# Designing a minibinder for a CcdA family antitoxin

The target is a CcdA family antitoxin from an actinomycete type II toxin-antitoxin system.

Target sequence: MAETTRITVTIPTAQVELMKKLTDNVSAYVADAVARQVRHHLREIEFARYEEEHGALTDEDMAAAYARIAEVMNPDDSMERAA

Starting 94-residue binder: SDLEKELVKIAAKLVKESGGDPSLMPHLEIHVEMIDRVEQAMGATDEEIKKFVADLISVYLSLVKKYKIDPNNRKLGFIIFMEALEQVDAIRDQ

Backbone model:
């Protein structure tokens, strides 16, 4: 069972009004959003540690990966370009 | 830890069942340990972590097969693992 702690935050009124229209439980809505952000941040820390230990991913590495994904997703286009 | 060993066994089983290349395993072990640390810090139970890792590895293996990823290409494998993680997150309700 997870313990909880109350905190006080200030959120722009327009966003609070939108949350009230989107959910009948604003506290849960905010807690879920915070959990997603904290998890994302912890993963970024782990990914940075991985890159320190195993080598950084460069813009060239990322571009090559996305080009490979695009090639498989659109094989007819890729073959036309290669030819 | 006992959970970490169980997660690696889950990954190994899924690699075998999918016909995946065992050369993926050293990379998957590192990645699974990373996810385990994050999920434990978030307060997930062992069962929640096992389910998430099983789903994650299943998606990862399907992407490796779909994109014909060289199992020895560590960088591309890591990028594909990050993509699998995003896909599992999109359906996750924890």

The site ran from target Ala35 to Met73, mostly helical, with a short loop from Gly55 to Leu57. All structures here were modeled, and every binding effect is a prediction, not a measurement. Each variant was built on the current lead, the best design so far, and compared with it. Mutated residues are always the binder's.

## 1. Positions 66 and 67

Valine in place of Lys66 accompanied phenylalanine in place of Tyr67. In helix 3, the lysine had touched target Met73, and the tyrosine target Arg68, Ile69, Val72 and Met73. Predicted binding was about the same, so the lead stayed. Both positions lost Met73, but Phe67 kept the other contacts, suggesting that the tyrosine hydroxyl was dispensable.

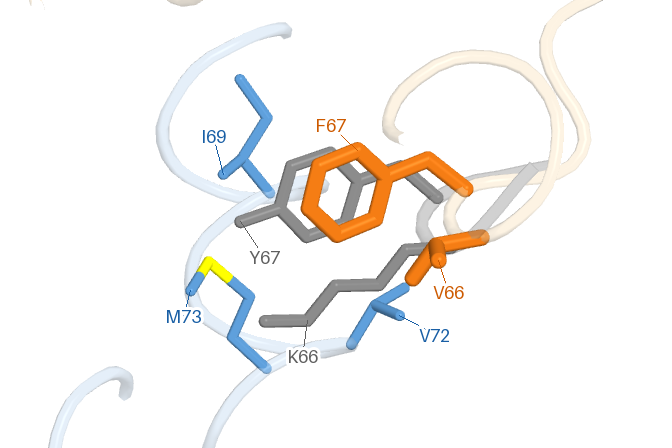
Valine 66 and phenylalanine 67 near target Ile69, Val72 and Met73, with old side chains gray, new ones orange and target residues blue. Only one of the repeated predictions is pictured each time, with dashes for its possible hydrogen bonds; the text counts only contacts that most of the models share.

## 2. Positions 76 and 82

Helix 4 received glutamate in place of Leu76, which had touched target Ala65, and arginine in place of Met82, which had touched target Phe47. The model gave a gain in affinity, and this variant became the lead. Both contacts survived, and Glu76 added a salt bridge to target Arg68. That pairing plausibly helped, although neither mutation was tested alone.

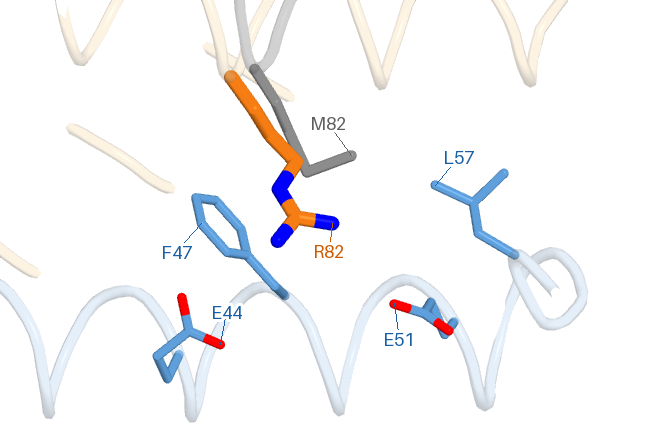
Arginine 82 near target Glu44, Phe47, Glu51 and Leu57.

## 3. Positions 39 and 86

Glutamine in place of Glu39 came with alanine in place of Glu86. From helix 2, Glu39 had formed salt bridges with target Arg39 and Arg43; Glu86 had no steady contact. The model estimated that the pair greatly diminished binding. Gln39 only grazed the arginines, and Ala86 made no lasting contact. Removing negative charge near this basic patch was the likely cost.

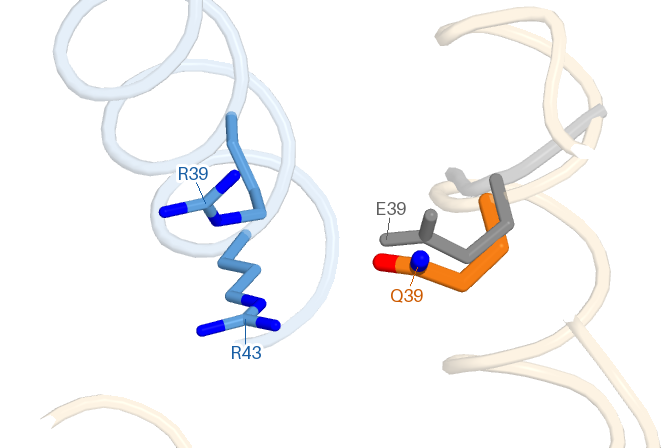
Glutamine 39 near target Arg39 and Arg43.

## 4. Positions 31 and 37

Helix 2 took isoleucine in place of His31, which had rested on target Tyr50, and tyrosine in place of Arg37, which had paired with target Glu46. The predicted binding outlook was strongly negative. Tyr37 touched Glu46 without a salt bridge, while Ile31 and binder Met34 both lost Tyr50. Poorer coverage of that ring may have contributed.

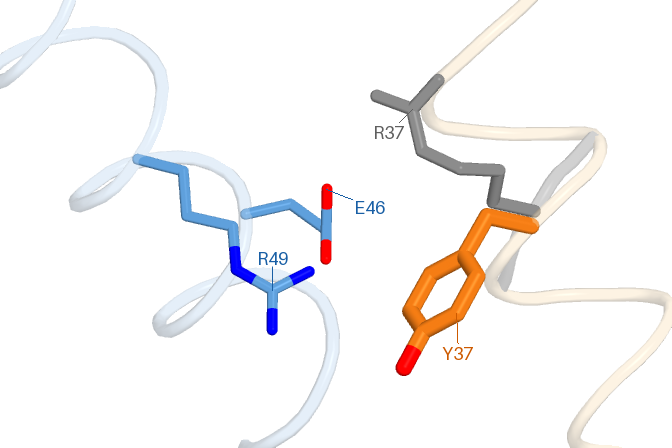
Tyrosine 37 near target Glu46 and Arg49.

## 5. Positions 39 and 82

This variant had lysine in place of both Glu39, the partner of target Arg39 and Arg43, and Arg82, which lay against target Phe47. It was predicted to be a far worse binder than the current lead. Lys82 kept Phe47, but Lys39 had no steady contact. A positive charge facing two arginines was probably repelled.

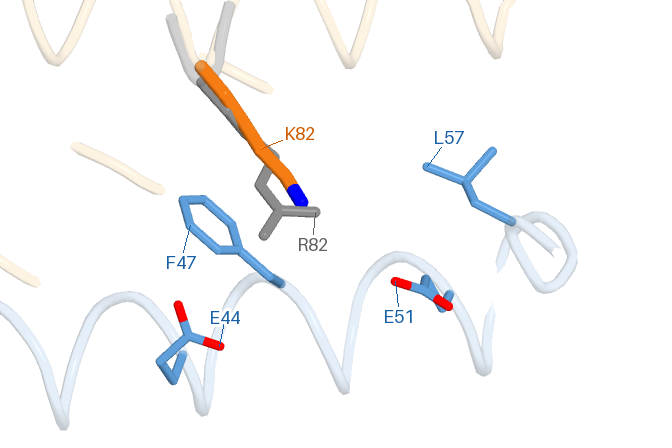
Lysine 82 near target Glu44, Phe47, Glu51 and Leu57.

## 6. Positions 75 and 78

Arginine in place of Lys75 was combined with tyrosine in place of Phe78. The lysine had touched target Leu57 and paired with Asp61; the phenylalanine had packed against target Phe47, Tyr50 and Leu57. In the model, the binder became less sticky toward the target. Tyr78 hydrogen-bonded to target Glu51 and the Phe47 backbone but left Leu57, and Arg75 lacked the salt bridge. The new bonds apparently did not repay these losses.

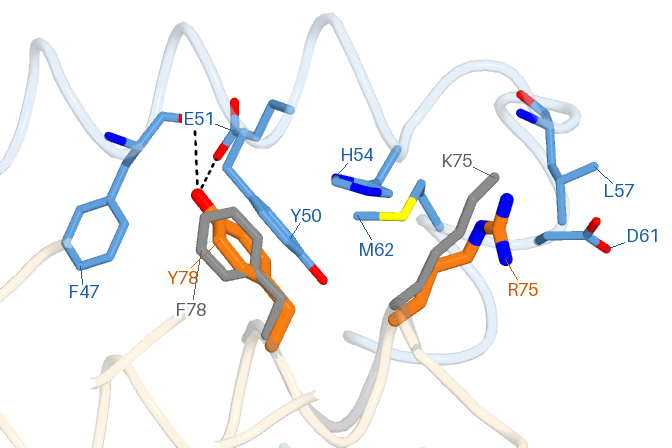
Tyrosine 78 and arginine 75 near target Phe47, Tyr50, Glu51, Leu57 and Asp61.

## 7. Positions 34 and 79

The mutations were tyrosine in place of Met34, which had touched target Glu46, Phe47 and Tyr50, and phenylalanine in place of Ile79, which had touched target Leu57, Met62 and Tyr66. Predicted binding was much weaker. The complex could not be modeled reliably, so crowding by the rigid rings is only a guess.

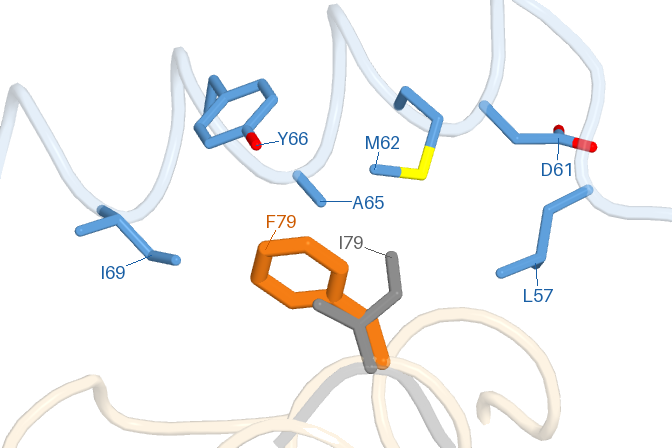
Phenylalanine 79 near target Leu57, Met62 and Tyr66.

## 8. Positions 74 and 82

Proline in place of Arg74 accompanied lysine in place of Arg82. Arg74 had touched target His54 and hydrogen-bonded to its backbone; Arg82 had touched target Phe47. The model showed a loss in affinity. Lys82 again kept its contact, while Pro74 merely brushed target Tyr50. Proline cannot donate a hydrogen bond, which may explain the decline.

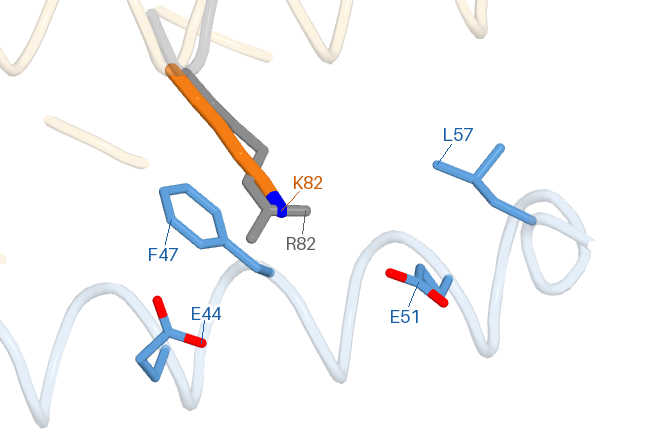
Lysine 82 beside target Phe47, with Glu44, Glu51 and Leu57.

## 9. Positions 85 and 86

Helix 4 received tryptophan in place of Leu85, which had touched target Arg43 and Phe47, and alanine in place of Glu86, which lacked a steady partner. The model estimated that these boosted binding, and both were carried forward. Trp85 met the same two residues, while Ala86 stayed out of contact. A broad ring suits arginine and aromatic neighbors, though its contribution was not isolated. Binder Glu39 lost both salt bridges, so those particular bonds were apparently not essential.

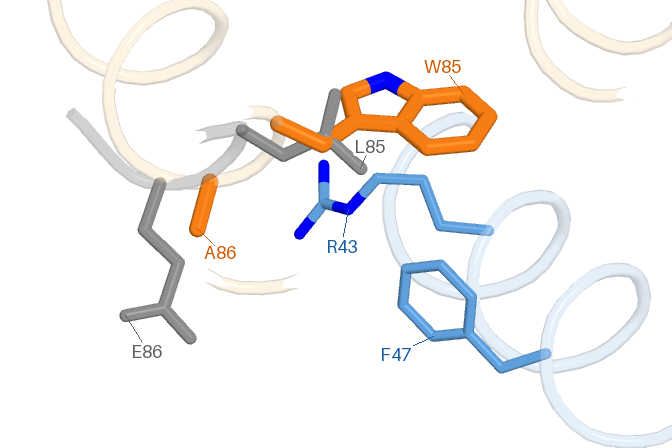
Tryptophan 85 and alanine 86 near target Arg43 and Phe47.

## 10. Positions 7 and 30

Alanine in place of Leu7 came with proline in place of Ile30. Leu7, in helix 1, had no steady target contact; Ile30 had packed against target Tyr50. The predicted outlook for binding was negative. Pro30 hardly reached Tyr50 and may have distorted helix 2. Ala7 remained out of contact, so any effect of it was presumably indirect.

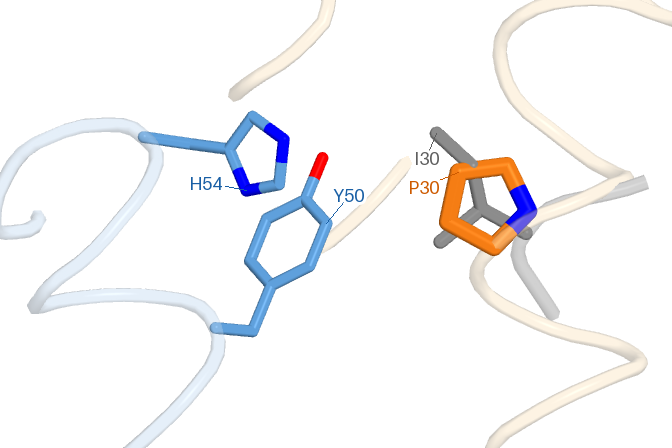
Proline 30 near target Tyr50 and His54.

## 11. Positions 74 and 75

This variant carried phenylalanine in place of Arg74, which had engaged target Tyr50 and His54, and histidine in place of Lys75, which had engaged target Leu57 and Asp61. It was computed to be a much poorer binder than the lead. Phe74 found no steady partner, and His75 exchanged the Asp61 salt bridge for a hydrogen bond. Both positions seemed to prefer long, positively charged side chains.

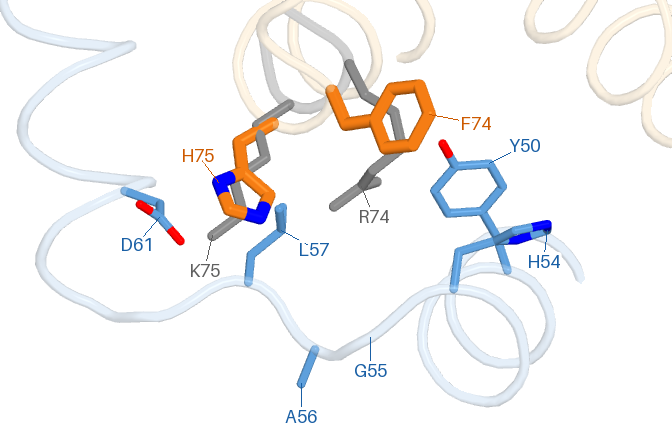
Histidine 75 and phenylalanine 74 near target Tyr50, His54, Leu57 and Asp61.

## 12. Positions 74 and 78

Serine in place of Arg74 was paired with histidine in place of Phe78. Both originals had touched target Tyr50, the arginine also reaching His54 and the phenylalanine Phe47 and Leu57. The modeled binder became far less sticky. His78 kept those contacts and hydrogen-bonded to target Glu51, but Ser74 only skimmed Tyr50. Serine was probably too short, and histidine perhaps too polar.

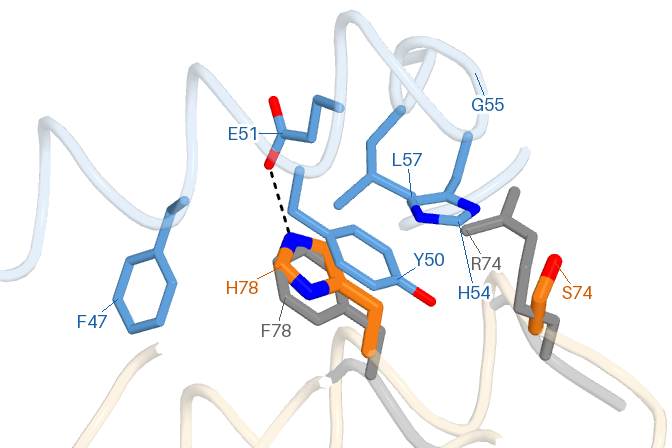
Histidine 78 and serine 74 near target Phe47, Tyr50, Glu51, His54 and Leu57.

## 13. Positions 92 and 93

The end of helix 4 took aspartate in place of Arg92 and tryptophan in place of Asp93. Arg92 had touched target Arg39 despite their like charges; Asp93 had paired with it and touched target Arg36. Predicted binding was weaker. Asp92 made no steady contact, and Trp93 scarcely met Arg39. Losing the Asp93 salt bridge may have outweighed any relief from repulsion.

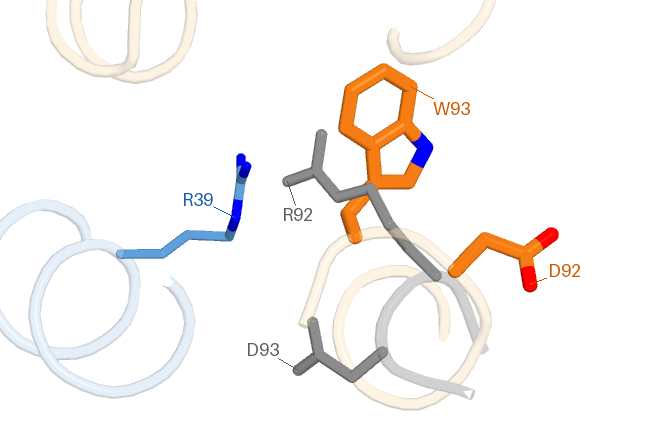
Tryptophan 93 and aspartate 92 near target Arg39, with the old binder laid onto the new pose.

## 14. Positions 66 and 79

Arginine in place of Lys66, which had touched target Met73, accompanied valine in place of Ile79, which had touched target Leu57, Met62 and Tyr66. Expected affinity fell below the lead's. Arg66 just grazed target Val72, and Val79 touched only target Met62 and Ala65. The smaller valine probably filled this hydrophobic patch less well.

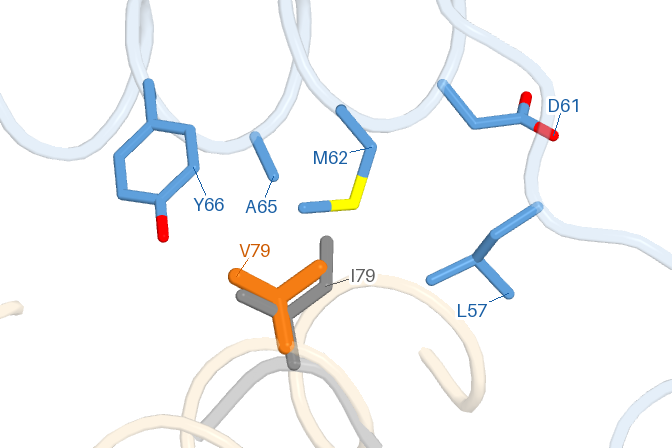
Valine 79 near target Leu57, Met62, Ala65 and Tyr66.

## 15. Positions 37 and 76

The mutations were glutamine in place of Arg37 and aspartate in place of Glu76, which had formed salt bridges with target Glu46 and Arg68, respectively. The model estimated essentially no change in binding, and the lead was retained. Asp76 kept its bridge, while Gln37 touched Glu46 without one. That loss may have been offset by removing a positive charge near target Arg49.

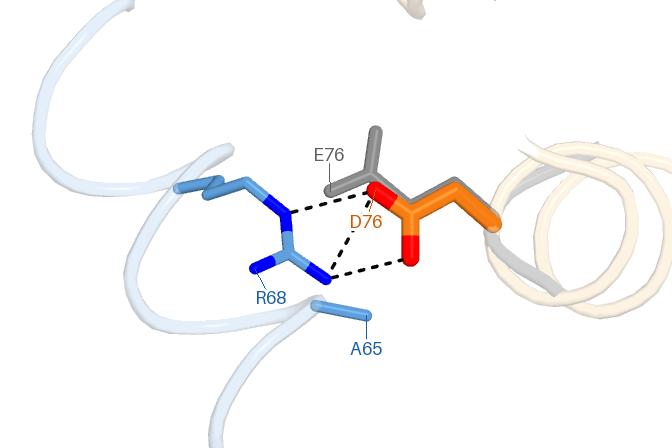
Aspartate 76 near target Ala65 and Arg68.

## 16. Positions 34 and 79

Phenylalanine in place of Met34 came with valine in place of Ile79. The methionine had touched target Glu46, Phe47 and Tyr50, and the isoleucine target Leu57, Met62 and Tyr66. The computed binding outlook was very unfavorable. Phe34 traded Phe47 for target Arg49; Val79 lost Leu57 but reached target Ala65 and Ile69. The new contacts seemingly could not replace the original hydrophobic fit.

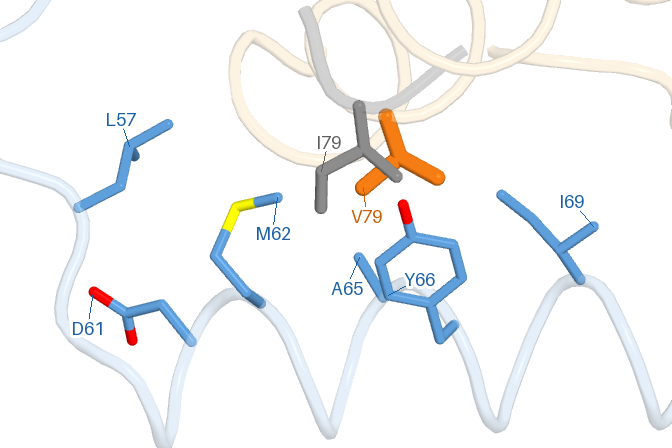
Valine 79 near target Leu57, Met62, Ala65, Tyr66 and Ile69.

## 17. Positions 39 and 85

This variant had tryptophan in place of Glu39, by then without a steady contact, and glutamate in place of Trp85, which had covered target Arg43 and Phe47. It was predicted to bind far worse than the lead. No trustworthy arrangement emerged, so contacts could not explain the result.

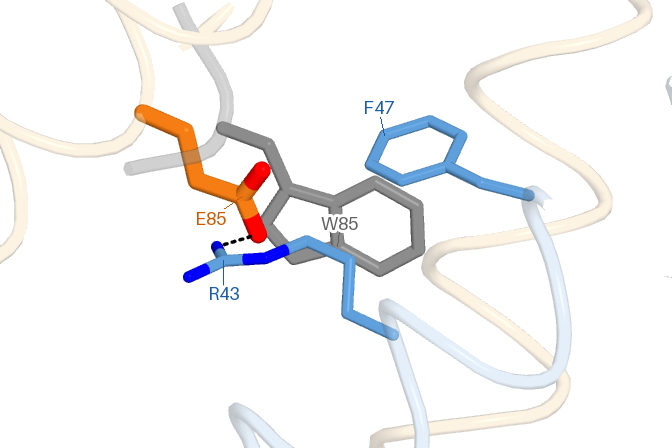
Glutamate 85 near target Arg43 and Phe47.

## 18. Positions 75 and 82

Tryptophan in place of Lys75 was combined with histidine in place of Arg82. The lysine had engaged target Leu57 and Asp61, and the arginine target Phe47. In the model, the binder held the target much less tightly. His82 kept Phe47 and hydrogen-bonded to target Glu44, but Trp75 retained only Leu57. Losing the Asp61 salt bridge was again a plausible cause.

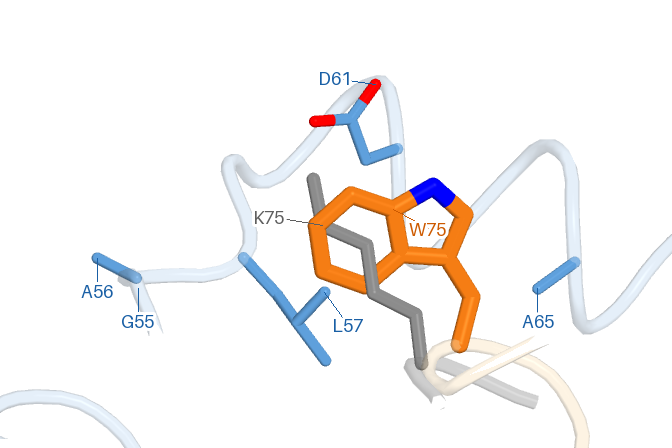
Tryptophan 75 near target Leu57 and Asp61.

## 19. Positions 41 and 85

Tryptophan in place of Ala41, which had lightly brushed target Leu42, accompanied serine in place of Trp85, the partner of target Arg43 and Phe47. Predicted binding was far weaker, and the binder could not be placed with confidence. Added bulk at position 41 or lost packing at 85 could have been responsible.

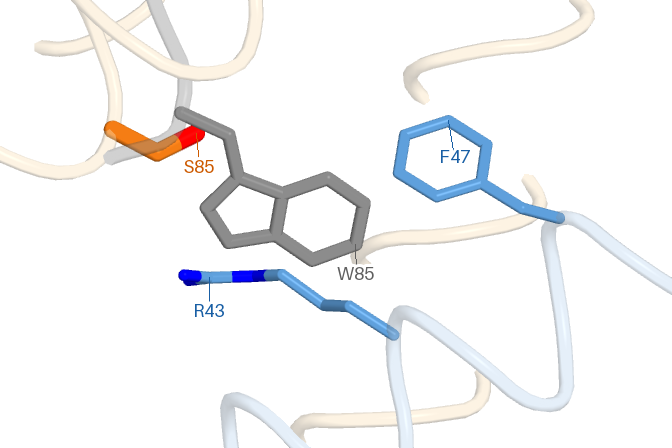
Serine 85 near target Arg43 and Phe47.

## What this target wants from a binder

The best design was variant 9, carrying Glu76, Arg82, Trp85 and Ala86. It had a confidently modeled interface and was predicted to bind far better than the starting design.

Final sequence: SDLEKELVKIAAKLVKESGGDPSLMPHLEIHVEMIDRVEQAMGATDEEIKKFVADLISVYLSLVKKYKIDPNNRKEGFIIFREAWAQVDAIRDQ

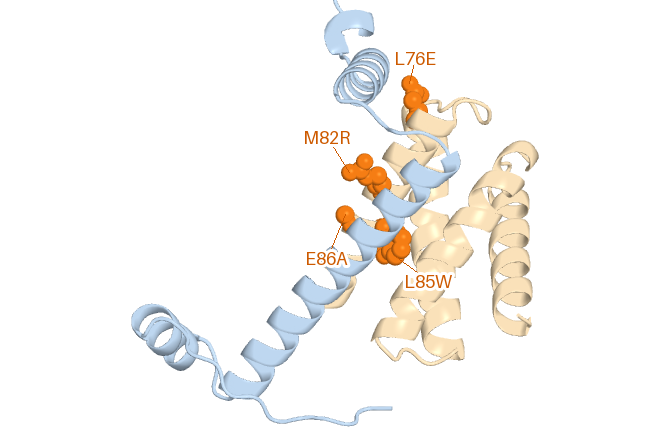
The final complex, with the target pale blue, the binder pale orange and side chains that differ from the start as orange spheres.

Since mutations came in pairs, single-position preferences remain inferences. The predictions favored hydrophobic coverage of target Phe47, Tyr50, Leu57 and Met62: isoleucine at binder positions 30 and 79, flexible methionine at 34, phenylalanine at 78 and tryptophan at 85, with Arg82 also lying against Phe47.

Around that core, they favored binder Arg74 reaching target His54, Lys75 paired with target Asp61, and either acidic residue at 76 facing target Arg68. Binder Glu39, Asp89 and Asp93 supplied negative charge near target Arg39 and Arg43, although Glu39 held no steady salt bridge in the final model.

The predictions went against variants that replaced Glu39, Arg74 or Lys75, put rings at 34, resized Ile79, made 78 or 85 more polar, or introduced proline at 30. Extra hydrogen bonds did not rescue variants that gave up packing or charge pairing.